# A nanobody against LrpC, change by change

The target is the HTH-type transcriptional regulator LrpC from Alphaproteobacteria.

Target sequence: MSELARLVGMSAPSVSERVRRLEGAGVIRGFTVDVDTRAIGYQIRAMVRIRPLPGKLHLVGRLIQERPEFVECDKITGDDPFLARLVVHTIEQMDDVLEALSEHAVTSTAVIKGTSVKRRLPPL

Starting nanobody, numbered sequentially along the chain: QVQLVESGGGLVQPGGSLRLSCAASGITGDIRGMGWYRQAPGKQRELVARSLVGGKLRYADSVKGRFTISRDNDKSTVYLQMNSLKPEDTAVYYCNIAWLYSEELRYDNSWGQGTQVTVSS

All structures and binding outcomes here are computed predictions, not measurements.

## CDR3 along the target's strand and helix

The first candidate makes the change R106F in the binder's CDR3, where arginine only grazes target S108, T109 and A110. It is predicted to bind worse than the starting design, which remains the template, the best design so far. No reliable pose emerges, and such faint contacts do not explain the loss.

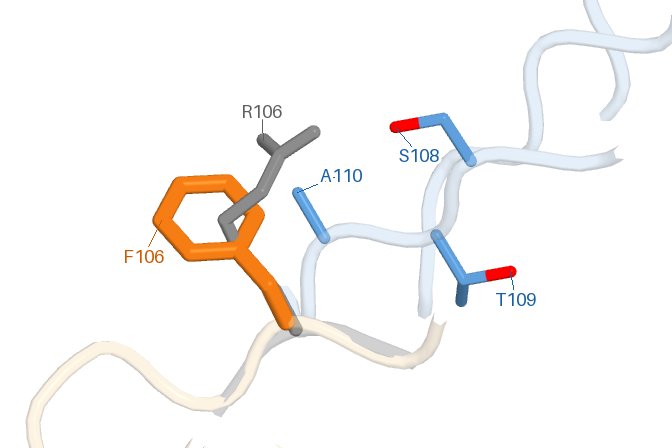
R106F beside target S108, T109 and A110, with the old side chain gray, the new one orange and target residues blue. These views use one predicted model apiece and draw its polar contacts as dashes; the description keeps to bonds found in a majority of the models.

Next, Y107L replaces a binder tyrosine that lies against target M94, D95, L98 and T109, hydrogen-bonds to D95 and pairs its backbone with that of T109. Predicted binding weakens sharply. The candidate cannot be placed with confidence, perhaps because leucine lacks the ring's reach and the hydroxyl.

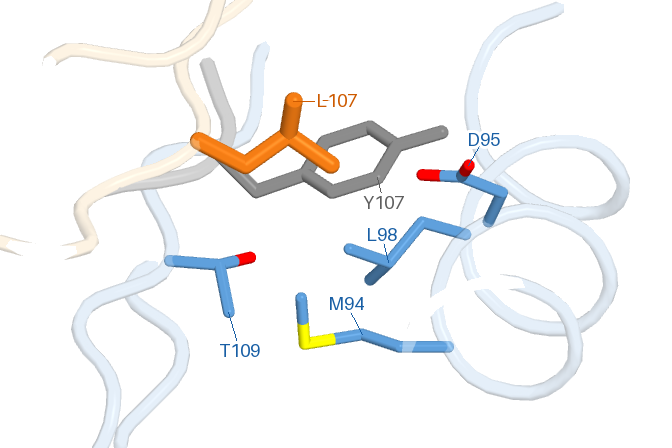
Y107L with target M94, D95, L98 and T109.

L100Y alters a CDR3 leucine resting on I91 of the target's helix. The change is predicted to strengthen binding and enters the template. Tyrosine keeps that contact, while binder L105 now meets target K113 and binder Y107 reaches target I91. The larger side chain may help seat the whole loop.

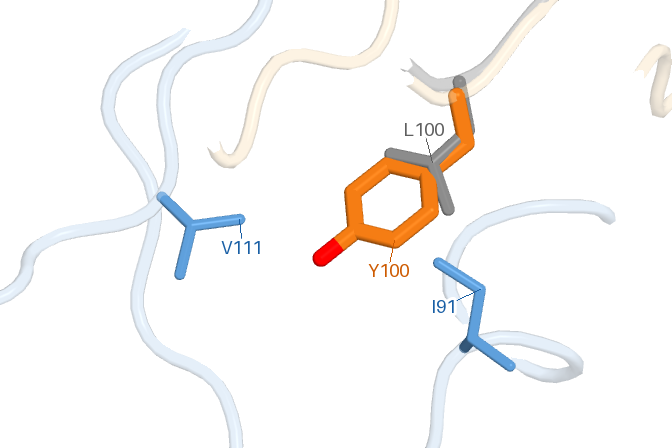
L100Y with target I91 and V111.

Y107P and D108Q arrive together. Binder Y107 spans the target's helix and strand, while binder D108 touches target S108 and hydrogen-bonds to it and to the T109 backbone. The pair is predicted to bind far worse, and yields no dependable pose. Proline lacks the backbone NH used in strand pairing, a plausible cause, though neither change is isolated.

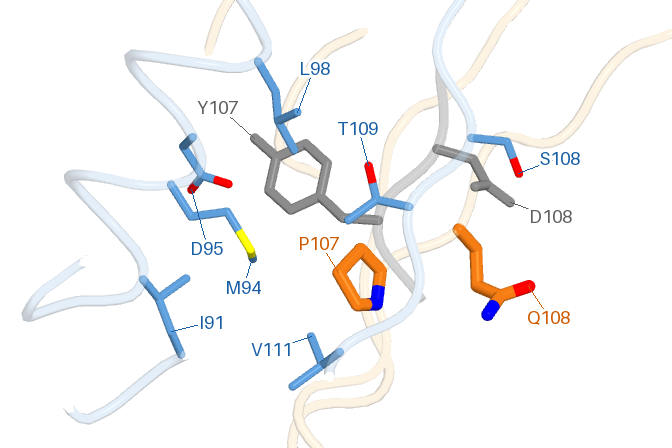
Y107P and D108Q with target I91, M94, D95, L98, S108 and T109.

N109R replaces a binder asparagine that hydrogen-bonds to target T107 and pairs with its backbone. Modelled binding becomes much weaker. There is no trustworthy pose to inspect, but a long, charged arginine may be hard to accommodate here.

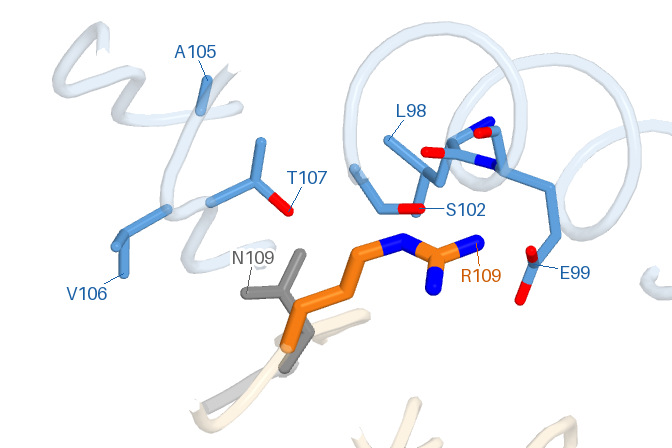
N109R laid onto the template's pose, near target L98, E99, S102, A105, V106 and T107.

With L105D, an acid replaces the binder leucine that pairs its backbone with target V111 and leans on V111 and K113. This candidate is predicted to bind worse. Aspartate retains the V111 interactions but loses K113 despite their opposite charges, suggesting that leucine's shape and nonpolar surface matter more than charge.

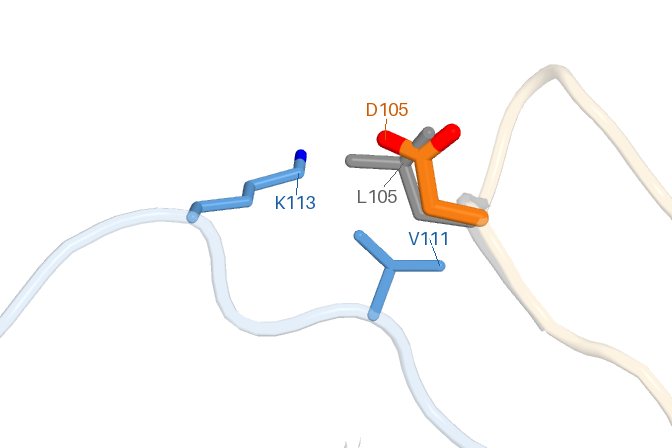
L105D with target V111 and K113.

Y100A trims the binder tyrosine covering target I91. The prediction is for far weaker binding, with no settled pose. Alanine, leucine and tyrosine thus fall in order of size, consistent with a need for enough bulk to cover I91.

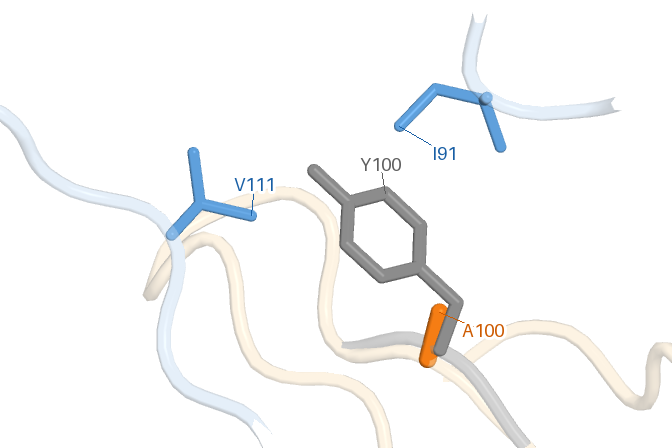
Y100A with target I91 and V111.

L105I exchanges the binder leucine against target V111 and K113 for its isomer. It is predicted to weaken binding greatly, and its placement is uncertain. Isoleucine branches closer to the backbone, so the site may be sensitive to shape as well as hydrophobicity.

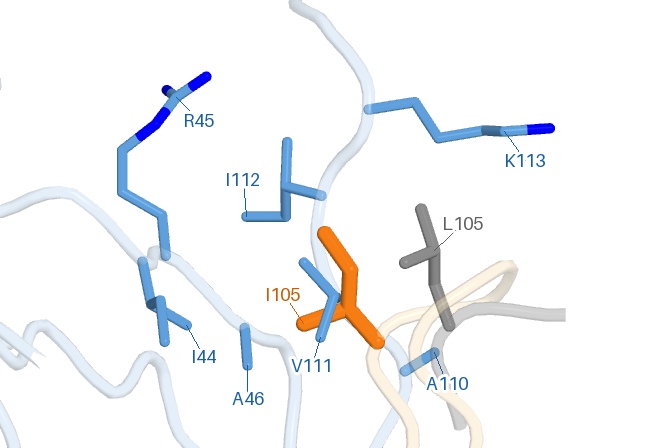
L105I laid onto the template's pose, near target I44 to A46 and A110 to K113.

R106P changes a binder arginine that, in the current template, hydrogen-bonds to target S108. Much worse binding is predicted, and no convincing pose is found. Like phenylalanine, proline has no side-chain donor for such a bond, and its rigid ring may also distort the backbone between the paired binder residues L105 and Y107.

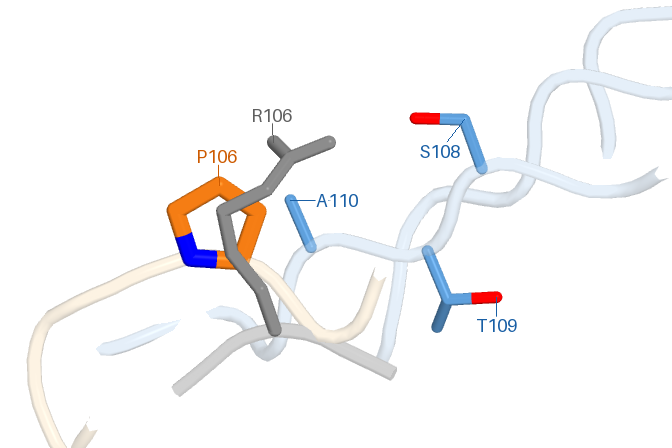
R106P with target S108, T109 and A110.

## Around the helix's acidic face

In CDR1, G33I adds a side chain where the binder's glycine scarcely reaches target E99. The candidate is predicted to bind better and becomes the template, carrying Y100 along. Isoleucine lies against target D95 and E99. Binder R32 also gains contact with target I91, while binder R50 settles against target E99 and adds a salt bridge to E103. Filling a gap probably steadies these neighbours.

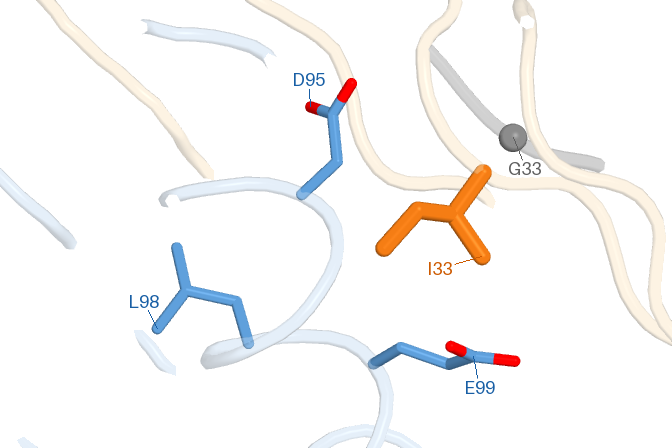
G33I with target D95, L98 and E99.

Y107S puts serine in place of the binder ring that contacts target I91, M94, D95, L98 and T109. Predicted binding is far weaker, without a reliable pose. A hydroxyl on so short a side chain presumably can neither reach D95 nor cover the nonpolar patch.

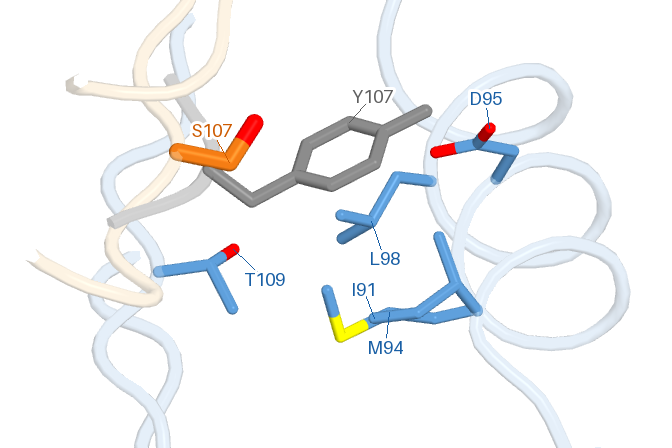
Y107S with target I91, M94, D95, L98 and T109.

Another candidate combines R50K, at the CDR2 arginine salt-bridged to target E99 and E103, with Y107K, at the binder tyrosine spanning helix and strand. Together they are predicted to weaken binding severely. The new contacts cannot be read with confidence. Losing the ring could be enough, given the other changes at binder position 107, so the effect of R50K remains unknown.

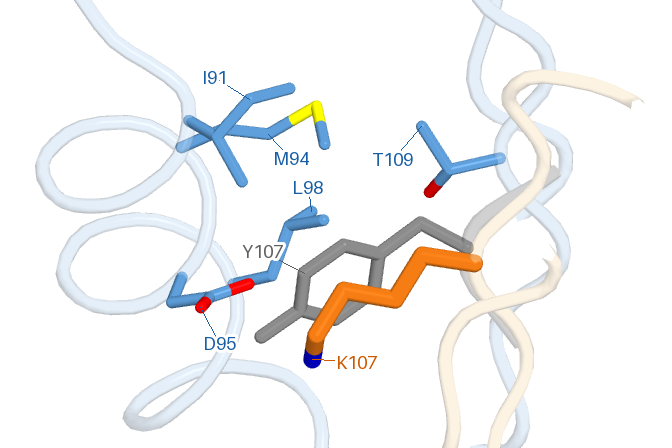
Y107K with target I91, M94, D95, L98 and T109.

L52V and V53S change adjacent CDR2 residues, the leucine resting on target E99 and the valine just brushing target D95. Binding is predicted to strengthen, and both join the template. Binder V52 touches target D95 as well as E99, while binder S53 stays marginal. Valine may fit the helix more snugly, but neither change can be credited alone.

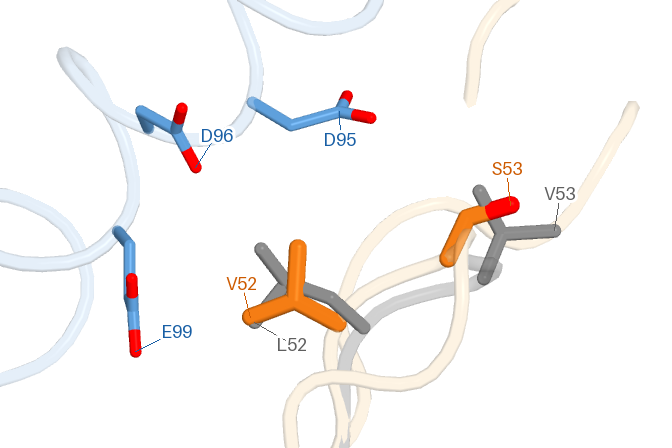
L52V and V53S with target D95, D96 and E99.

## The ends of the strand and the flanking loops

N109L replaces the binder asparagine that now touches target V106 and hydrogen-bonds to the backbones of A105 and T107. Predicted binding is about the same, so the template keeps asparagine. Leucine preserves the backbone pairing with target T107 and meets target S102, whose backbone gains a hydrogen bond from binder N96. Binder D108, however, loses its hold on target S108. These gains and losses may cancel.

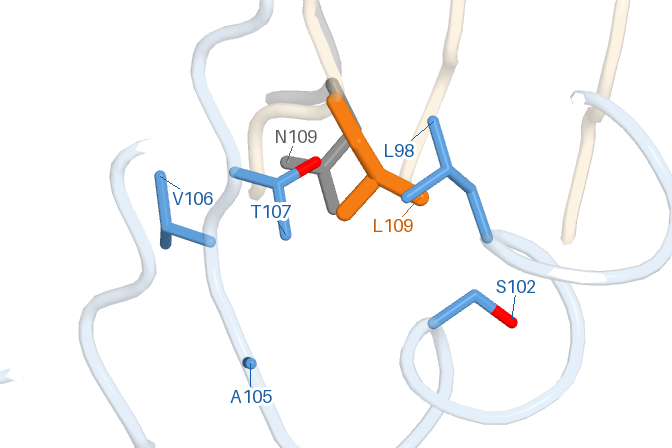
N109L with target L98, S102, A105, V106 and T107.

In CDR1, R32Y replaces an arginine that lies against target I91 and D95 and forms a salt bridge with the latter. The candidate is predicted to bind far worse. No clear pose results, but loss of the positive charge beside D95 is a likely reason.

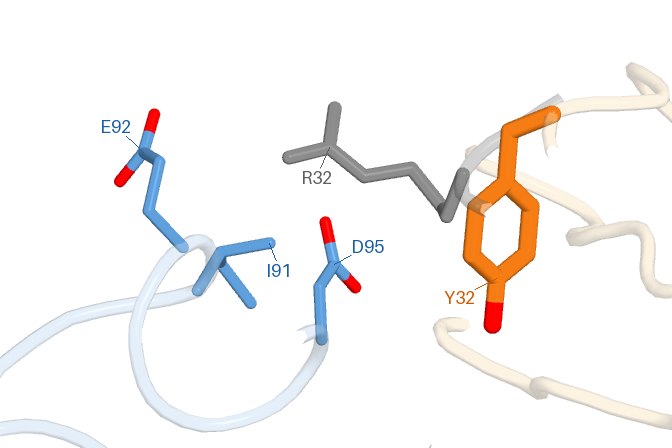
R32Y with target I91, E92 and D95.

G54R alters a CDR2 glycine with no lasting contact to the target. It leaves predicted binding essentially unchanged and is not kept. Arginine finds no steady partner either, which suggests that added charge does little away from the target's acids.

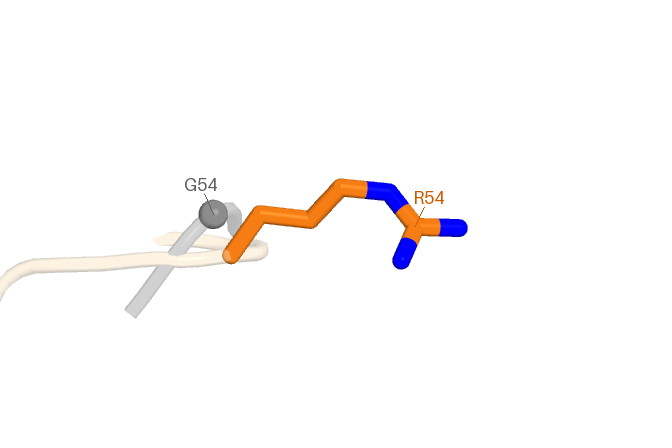
G54R, with no target residue near enough to draw.

L105I is tried again on the updated template, where binder L105 still pairs with target V111 and touches V111 and K113. Once more, much weaker binding is predicted. This time the contacts can be read: isoleucine keeps the V111 interactions but loses K113. Aspartate loses the same contact at less cost, so that alone does not explain the size of the drop.

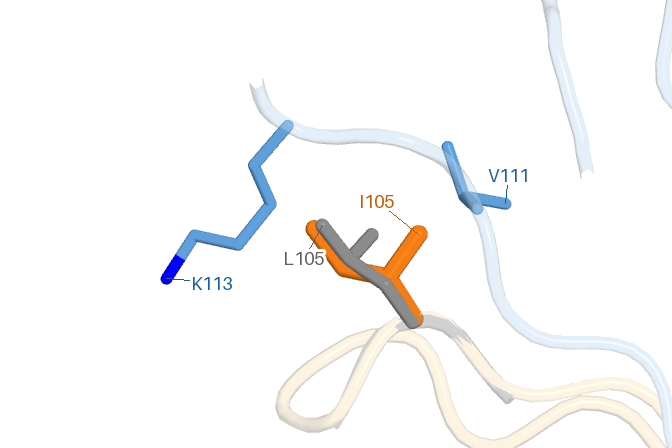
L105I with target V111 and K113.

## The whole interface

The best design carries G33I, L52V, V53S and L100Y. It is predicted to bind far better than the starting nanobody, with moderate confidence in the modelled interface.

Its sequence: QVQLVESGGGLVQPGGSLRLSCAASGITGDIRIMGWYRQAPGKQRELVARSVSGGKLRYADSVKGRFTISRDNDKSTVYLQMNSLKPEDTAVYYCNIAWYYSEELRYDNSWGQGTQVTVSS

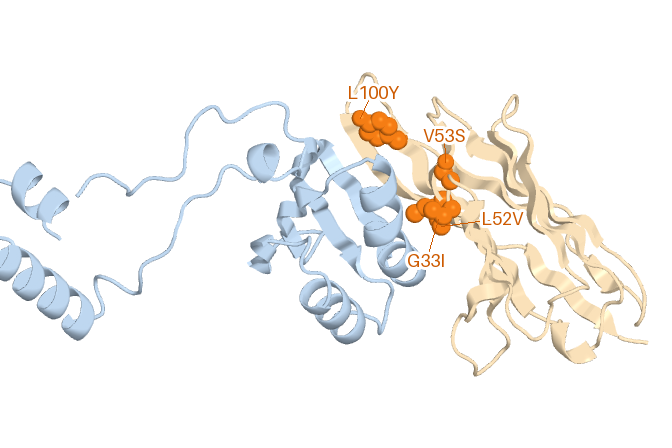
The final complex, with the target pale blue, the binder pale orange and side chains that differ from the start as orange spheres.

The predictions favor a CDR3 that runs along the target's strand, with binder residues 105, 107 and 109 pairing their backbones with target V111, T109 and T107. Binder position 107 does best with tyrosine, which covers the helix's nonpolar patch and hydrogen-bonds to target D95. Binder position 100 prefers a large aromatic side chain over target I91, position 105 prefers leucine, and position 109 accepts asparagine or leucine. Binder R106 and D108 supply hydrogen bonds to target S108.

Facing the target's acidic D95, E99 and E103, the favored design offers positive charge from binder R32, R50 and K56, though only R32 is probed on its own. Branched nonpolar side chains at binder positions 33 and 52 sit against the same helix, the latter tested only alongside V53S.

The predictions argue against proline in the binder's paired stretch, removing the rings at 100 or 107, aspartate or isoleucine at 105, phenylalanine at 106, arginine at 109, and trading the charge at 32 for tyrosine.